# Tuning a nanobody against a phage tail assembly protein

How can a nanobody bury exposed hydrophobic side chains while satisfying the charged groups around them? That is the problem posed by this site on a phage tail assembly protein from Alphaproteobacteria, where helices and loops mix both kinds of surface.

Target: MVLLSQPIERGEQVITKVQLREPRAGEMRGLSMVDVAKLDTDALVKLLPRISNPPLLAQEIEALRSCDLFALATEIANFLLPEGTRPESLPI

Starting nanobody: EVQLVESGGGLVQAGGSLRLFCAASGFTDTDGPMAWLRQAPGKRREWVALISADGGTEYADSVKDRFTISRDNAKNTVSLQMNSLKPEDTAIYFCARTYSGHGLLWGQGTQVTVSS

All structures and outcomes here are model predictions, untested by experiment. Numbering runs sequentially along each chain, without an antibody scheme.

Initially, the binder's CDR loops gather around target Phe70, while its framework holds the stretch from target Glu75 to Pro87. Every swap is in the binder, and each variant is built from and compared with the working design, the best so far.

## Glutamate 58 to glutamine, leucine 104 to proline

Problem: Are these swaps likely to harm binding?

Solution: Yes, likely harmful, and no reliable pose emerges. Glutamine lacks the charge for CDR2's salt bridge to target Arg65. Proline lacks a backbone NH, which may disturb CDR3's hydrogen bonding to target Lys38.

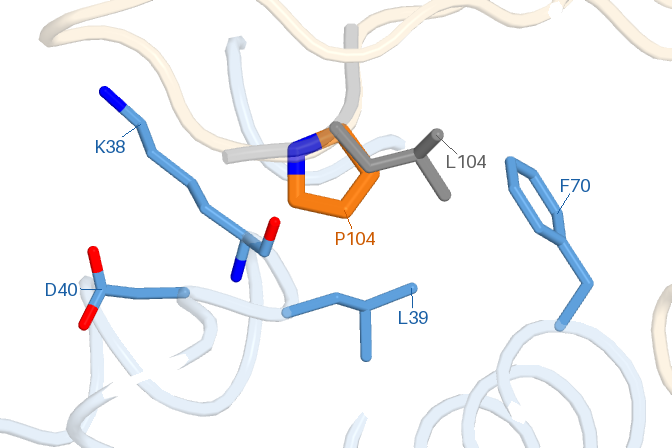
Leucine 104 to proline, overlaid on the earlier pose near target Lys38, Leu39 and Phe70, with the old side chain gray, the new orange and the target blue. Only one of the repeated predictions is pictured each time, with dashes for its possible hydrogen bonds; the description keeps to bonds found in a majority of the models.

## Tyrosine 99 to isoleucine, serine 100 to arginine

Problem: Is predicted binding impaired by this CDR3 pair?

Solution: Not at all; it's enhanced, and both swaps are kept. Neither position touches the target steadily before or after, so contacts do not explain the gain.

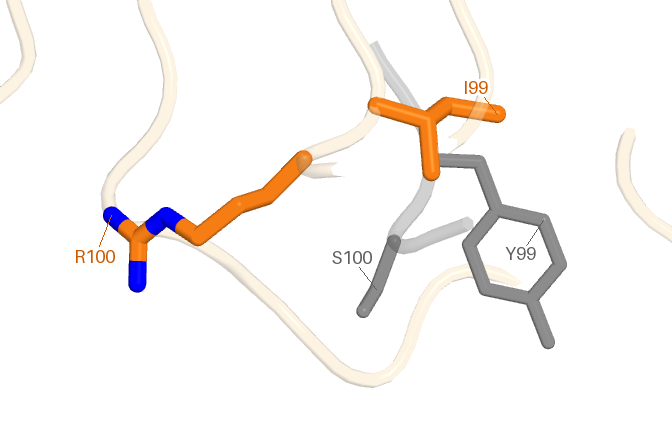
Tyrosine 99 to isoleucine and serine 100 to arginine, with no target residue close enough to draw.

## Threonine 98 to serine, leucine 104 to glutamine, leucine 105 to phenylalanine

Problem: Is modelled binding preserved in this CDR3 variant?

Solution: Preserved and greatly improved, making this the working design. Gln104 retains leucine's backbone bond to target Lys38 and its packing on Leu39 and Phe70. Position 105 moves from target Glu88 to Ser89, and Ser98 loosens its contact with Phe70. Binder His102 gains packing on target Ile92, but no single swap can be credited.

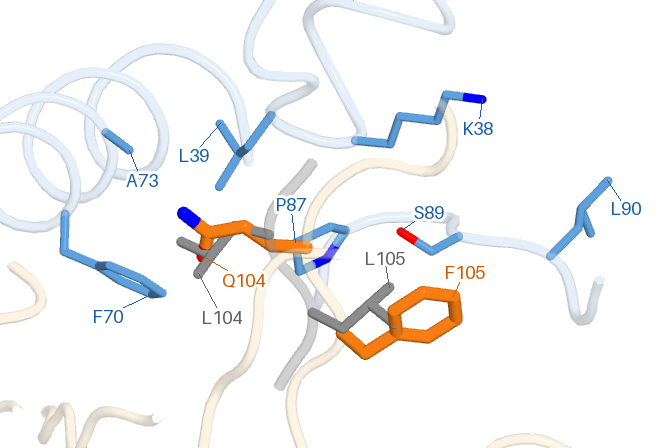
Leucine 104 to glutamine and leucine 105 to phenylalanine, near target Lys38, Phe70 and Ser89.

## Threonine 28 to asparagine, leucine 50 to glycine, arginine 97 to tyrosine, glycine 101 to alanine

Problem: Is this combination likely to harm binding?

Solution: Yes, likely very harmful, and the pose shifts. Removing the Leu50 side chain uncovers target Ser66, Cys67 and Phe70, while Ala101 loses glycine's backbone bond to target Asp40. Both losses plausibly matter; positions 28 and 97 contribute little contact either way.

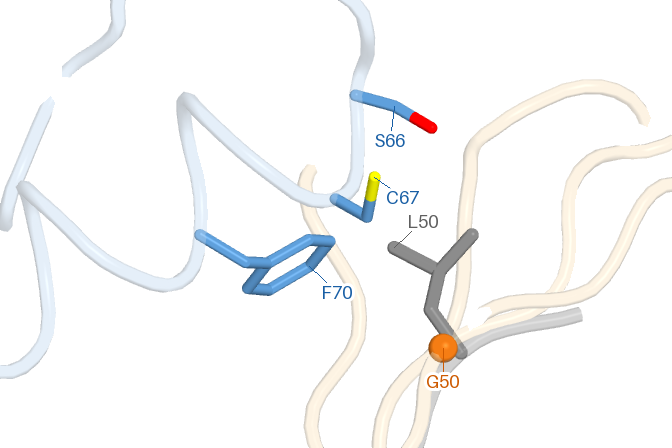
Leucine 50 to glycine, beside target Ser66, Cys67 and Phe70.

## Glutamine 104 to arginine

Problem: Is predicted binding impaired by this swap?

Solution: Yes, severely, leaving the pose uncertain. Glutamine fits against target Lys38, Leu39 and Phe70. A longer, positive side chain probably suits this largely hydrophobic spot beside a lysine poorly.

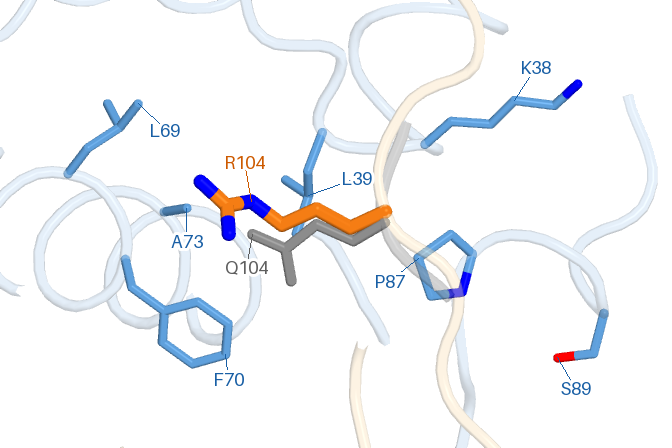
Glutamine 104 to arginine, near target Lys38, Leu39 and Phe70.

## Arginine 97 to glycine, histidine 102 to isoleucine, glutamine 104 to arginine

Problem: Is modelled binding preserved with these CDR3 swaps?

Solution: No, it's sharply reduced. Arg104 bonds to the backbone of target Lys38 but loses the packing on Leu39 and Phe70. Ile102 gives up target Ser89 and Ile92, and Gly97 makes no steady contact. New framework hydrogen bonds apparently cannot compensate.

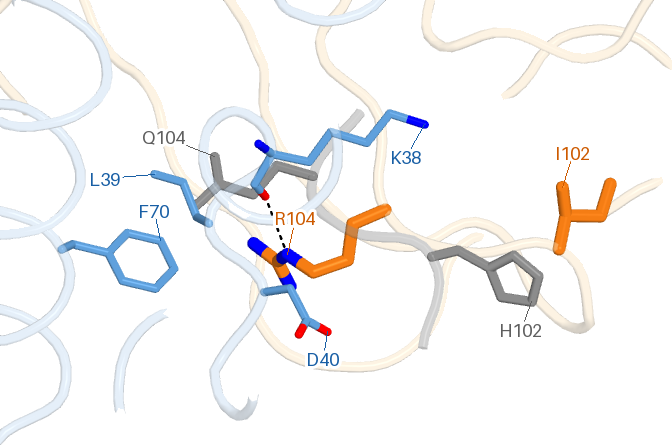
Glutamine 104 to arginine and histidine 102 to isoleucine, with the old binder overlaid on the new pose near target Lys38 and Phe70.

## Leucine 50 to methionine, histidine 102 to glutamate, glycine 103 to tyrosine, leucine-derived phenylalanine 105 to arginine

Problem: Are these swaps likely to harm binding?

Solution: Yes, likely harmful. Met50 keeps leucine's contacts, Tyr103 adds a hydrogen bond to target Asp35, and Arg105 trades target Ser89 for Glu88. However, Glu102 loses histidine's contacts and brings negative charge near target Asp40, which may offset those additions.

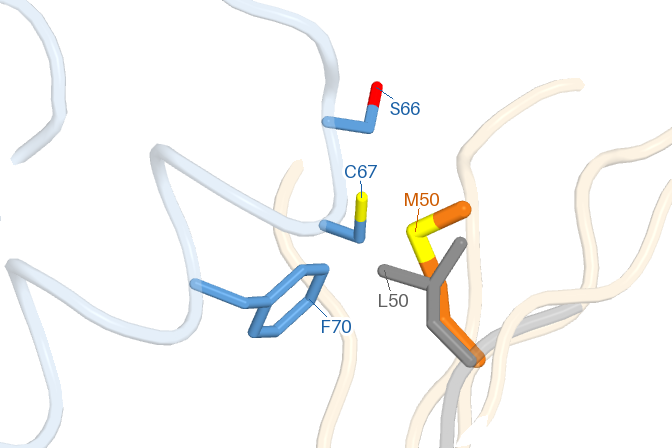
Leucine 50 to methionine, beside target Ser66, Cys67 and Phe70.

## Leucine 50 to methionine, glutamate 58 to aspartate, alanine 96 to histidine

Problem: Is predicted binding impaired by this trio?

Solution: Yes, badly, and no dependable complex forms. Methionine has already shown it can make leucine's contacts. The shorter Asp58 may bridge poorly to target Arg65, or His96 may crowd target Phe70, which alanine only grazes.

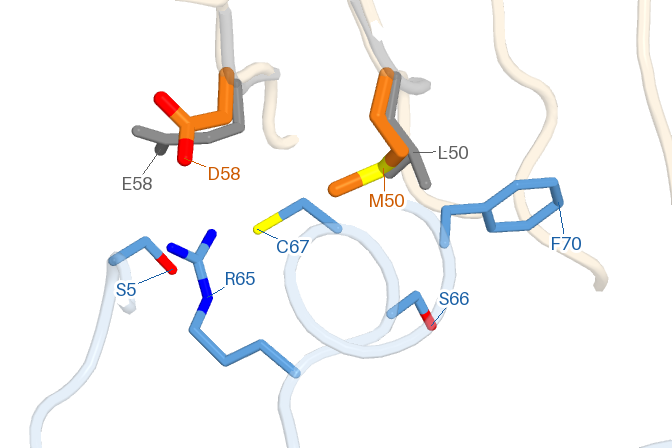
Leucine 50 to methionine and glutamate 58 to aspartate, overlaid on the earlier pose near target Arg65 and Phe70.

## Glutamate 58 to asparagine, serine 98 to glutamate, glycine 103 to leucine, phenylalanine 105 to proline

Problem: Is modelled binding preserved in this variant?

Solution: No, it's greatly reduced, with the placement unresolved. Glu98 introduces charge near target Phe70, while Leu103 and Pro105 could distort the backbone around binder Gln104. Asn58's share cannot be separated.

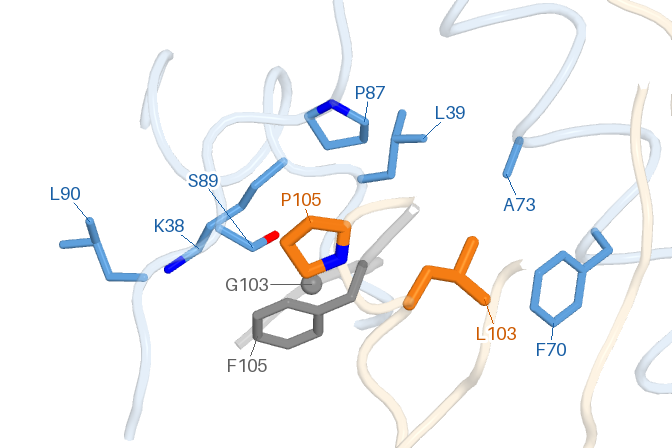
Glycine 103 to leucine and phenylalanine 105 to proline, overlaid on the earlier pose near target Lys38 and Ser89.

## Glutamate 58 to serine

Problem: Is this CDR2 swap likely to harm binding?

Solution: No, likely beneficial, and it joins the working design. Serine replaces the salt bridge to target Arg65 with a hydrogen bond, keeps the packing on Cys67 and lets go of Ser5. The charge is evidently dispensable, and a small polar group may fit more easily.

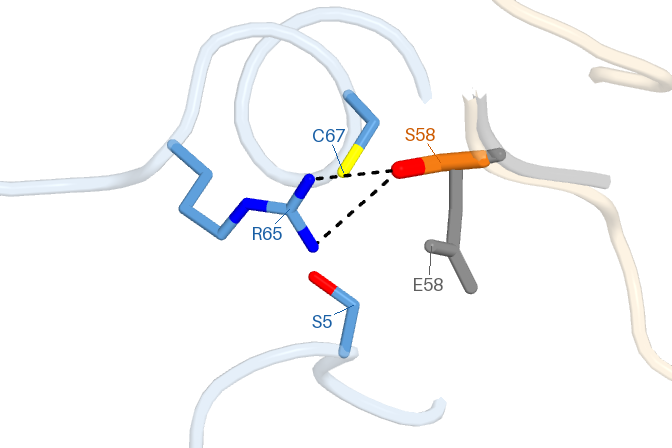
Glutamate 58 to serine, near target Ser5, Arg65 and Cys67.

## Proline 33 to methionine, serine 58 to arginine

Problem: Is predicted binding impaired by these swaps?

Solution: Yes, heavily, and the model cannot place the binder with confidence. Arg58 would put a bulky positive group beside target Arg65, a plausible source of repulsion. Met33 also alters CDR1 where proline rests on target Ser66.

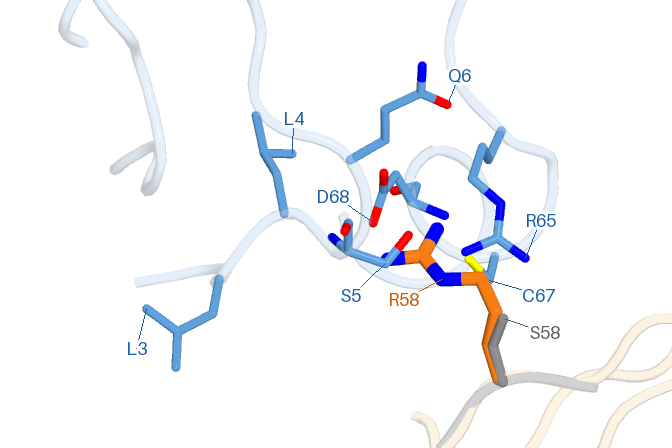
Serine 58 to arginine, overlaid on the earlier pose near target Arg65 and Cys67.

## Leucine 50 to isoleucine, serine 58 to threonine, arginine 100 to lysine

Problem: Is modelled binding preserved with these swaps?

Solution: No, it falls steeply, and the pose becomes doubtful. Although the swaps are conservative, isoleucine and threonine branch close to the backbone, which may spoil CDR2's fit along target Arg65 to Phe70. Arg100 has no steady contact to lose here.

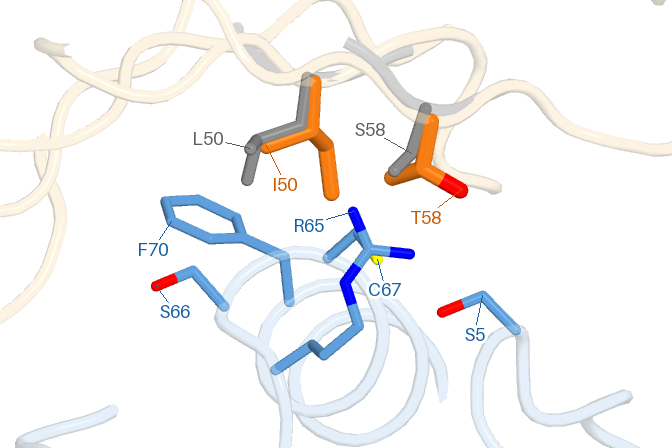
Leucine 50 to isoleucine and serine 58 to threonine, overlaid on the earlier pose near target Arg65 and Phe70.

## Leucine 50 to phenylalanine, serine 58 to valine

Problem: Is this CDR2 pair likely to harm binding?

Solution: Yes, likely very harmful. Phe50 touches the same residues as leucine, and Val58 still meets target Cys67, but the hydrogen bond to Arg65 disappears. That loss or the added bulk could be responsible.

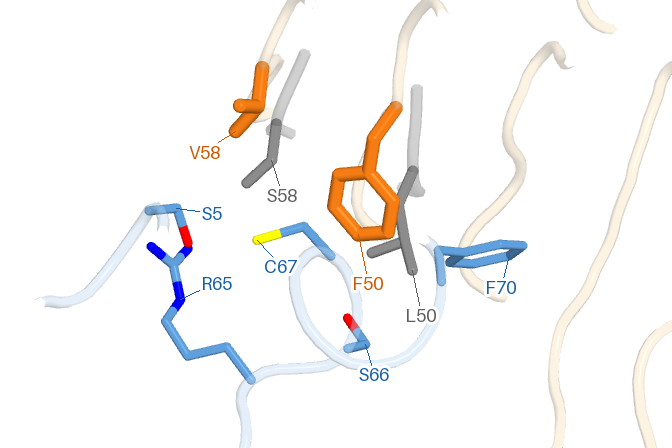
Leucine 50 to phenylalanine and serine 58 to valine, near target Arg65, Cys67 and Phe70.

## Serine 58 to aspartate, arginine 97 to leucine, glycine 103 to aspartate, phenylalanine 105 to tyrosine

Problem: Is predicted binding impaired by this combination?

Solution: Yes, strongly, with no trustworthy pose. Asp58 offers target Arg65 an opposite charge, but Asp103 could repel target Asp40. Positions 97 and 105 have little contact beforehand, so their roles are unclear.

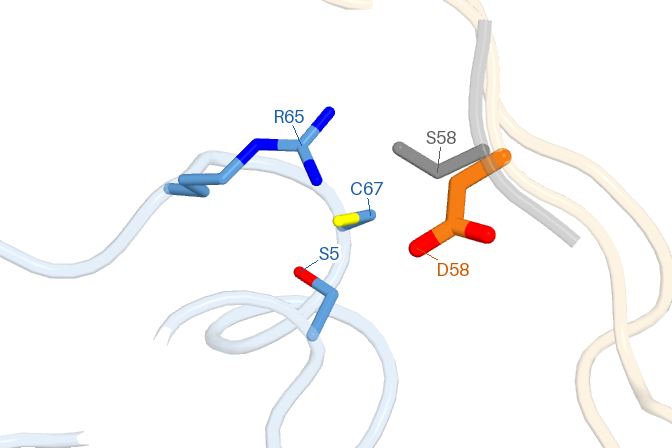
Serine 58 to aspartate, near target Ser5, Arg65 and Cys67.

## Arginine 100 to lysine, glycine 101 to alanine

Problem: Is modelled binding preserved in this CDR3 variant?

Solution: No, it's reduced. Position 100 still lacks a steady partner and position 101 still just brushes target Asp40, so contacts offer no explanation. The loop may need glycine's flexibility.

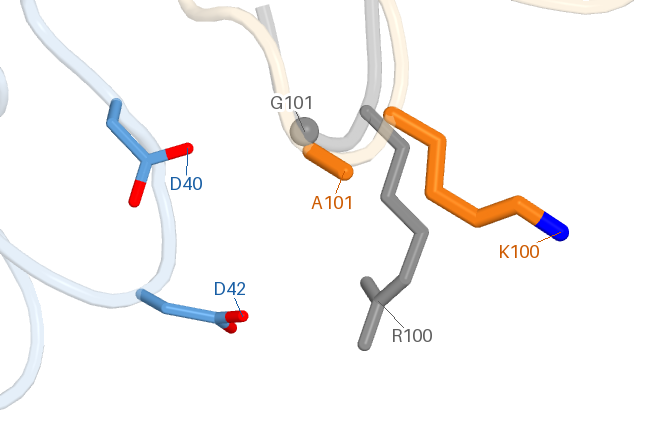
Arginine 100 to lysine and glycine 101 to alanine, near target Asp40 and Asp42.

## Alanine 35 to valine, threonine 57 to histidine, glycine 101 to serine, glutamine 104 to leucine

Problem: Are these swaps likely to harm binding?

Solution: Yes, likely very harmful, and the docking is uncertain. Leu104 fits in the starting design, so suspicion falls elsewhere. Val35 may crowd target Phe70, His57 adds bulk near target Arg65, and Ser101 may restrict CDR3.

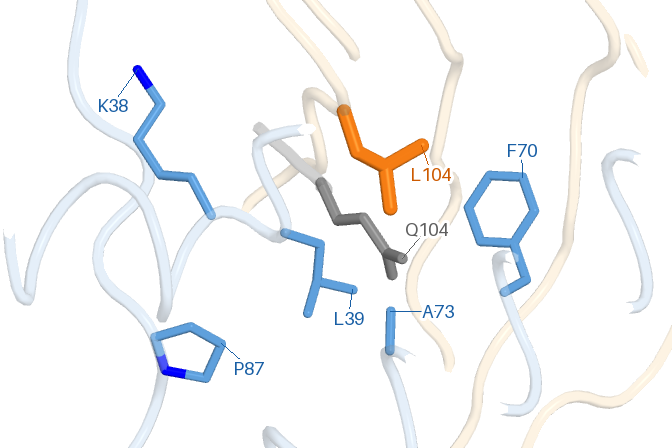
Glutamine 104 to leucine, near target Lys38, Leu39 and Phe70.

## Threonine 30 to serine, proline 33 to isoleucine, aspartate 54 to glutamate, alanine 96 to valine

Problem: Is predicted binding impaired by this set?

Solution: Not at all; it's enhanced, and all four swaps carry forward. Val96 packs against target Phe70, which alanine only skims. Ile33 lies lightly on target Ser66 and Phe70, while positions 30 and 54 have no steady contact. Binder Arg100 now reaches target Thr41 and Asp42 and forms a salt bridge with Glu62. Both the packing and the charge pairing may contribute.

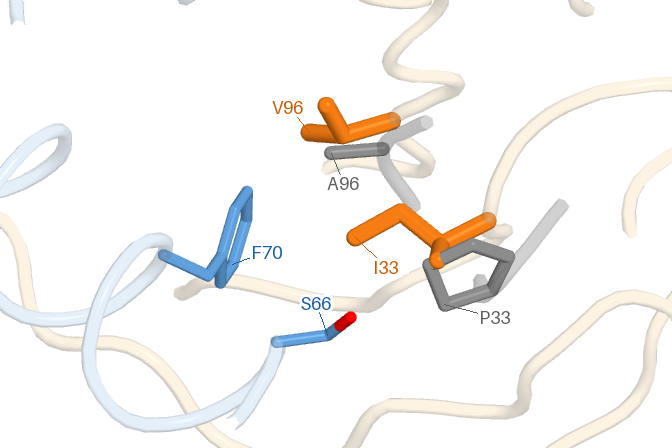
Proline 33 to isoleucine and alanine 96 to valine, beside target Ser66 and Phe70.

## Leucine 50 to alanine, threonine 57 to leucine, arginine 100 to lysine, glycine 101 to arginine

Problem: Is modelled binding preserved in this variant?

Solution: No, it drops sharply, without a convincing pose. Ala50 offers less cover for target Phe70, and Lys100 may not span target Asp42 and Glu62 as arginine does. Arg101 could disrupt glycine's backbone bond to target Asp40. Thr57 has no steady contact to lose.

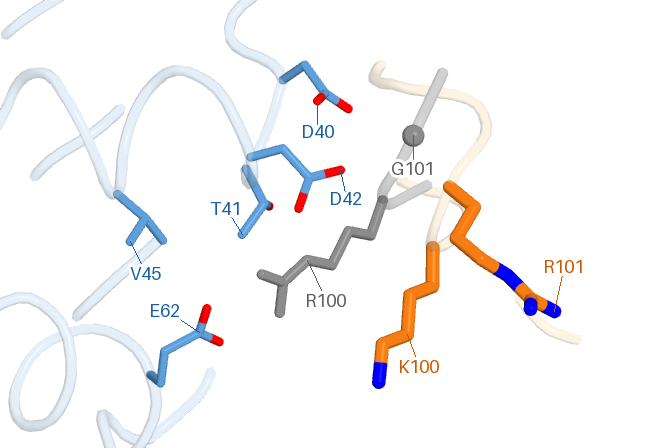
Arginine 100 to lysine and glycine 101 to arginine, overlaid on the earlier pose near target Asp40, Asp42 and Glu62.

## What does this target want from a binder?

The best design is the one completed by the swaps at positions 30, 33, 54 and 96. It is predicted to bind far better than the start, with a confidently modelled interface.

Final nanobody: EVQLVESGGGLVQAGGSLRLFCAASGFTDSDGIMAWLRQAPGKRREWVALISAEGGTSYADSVKDRFTISRDNAKNTVSLQMNSLKPEDTAIYFCVRSIRGHGQFWGQGTQVTVSS

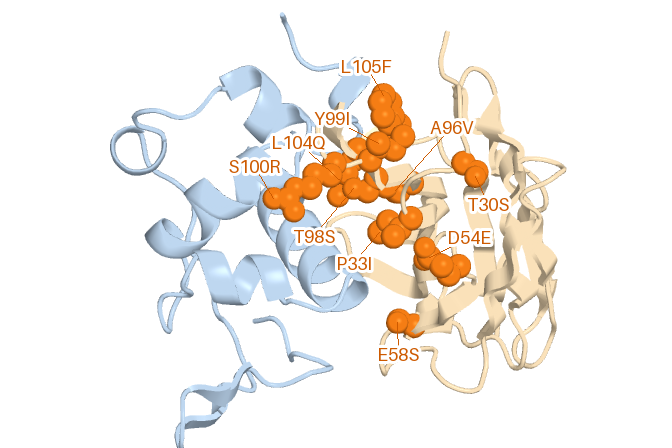
The final complex, with the target pale blue, the binder pale orange and side chains that differ from the start as orange spheres.

The predictions favor a close hydrophobic fit around target Phe70, supplied by binder Ala35, Trp47, Leu50 and Val96. At position 104 they favor an uncharged side chain, glutamine or leucine, that packs on target Leu39 and Phe70 while its backbone bonds to Lys38.

At the polar edges, they favor small Ser58 against target Arg65, and Arg100 between target Asp42 and Glu62. The backbone of binder Gly101, His102 and Gly103 bonds to target Asp40. The framework contacts go untested by swaps: binder Arg44 pairs with target Glu75, Arg45 bonds to the target backbone, and Trp106 packs on target Leu81, Arg86 and Pro87.

The clearest thing to avoid is arginine at 104. The predictions also disfavor replacing Leu50, Arg97, Gly101 or Gly103, lysine at 100, and bulky or branched residues at 58, although that evidence comes only from combined swaps.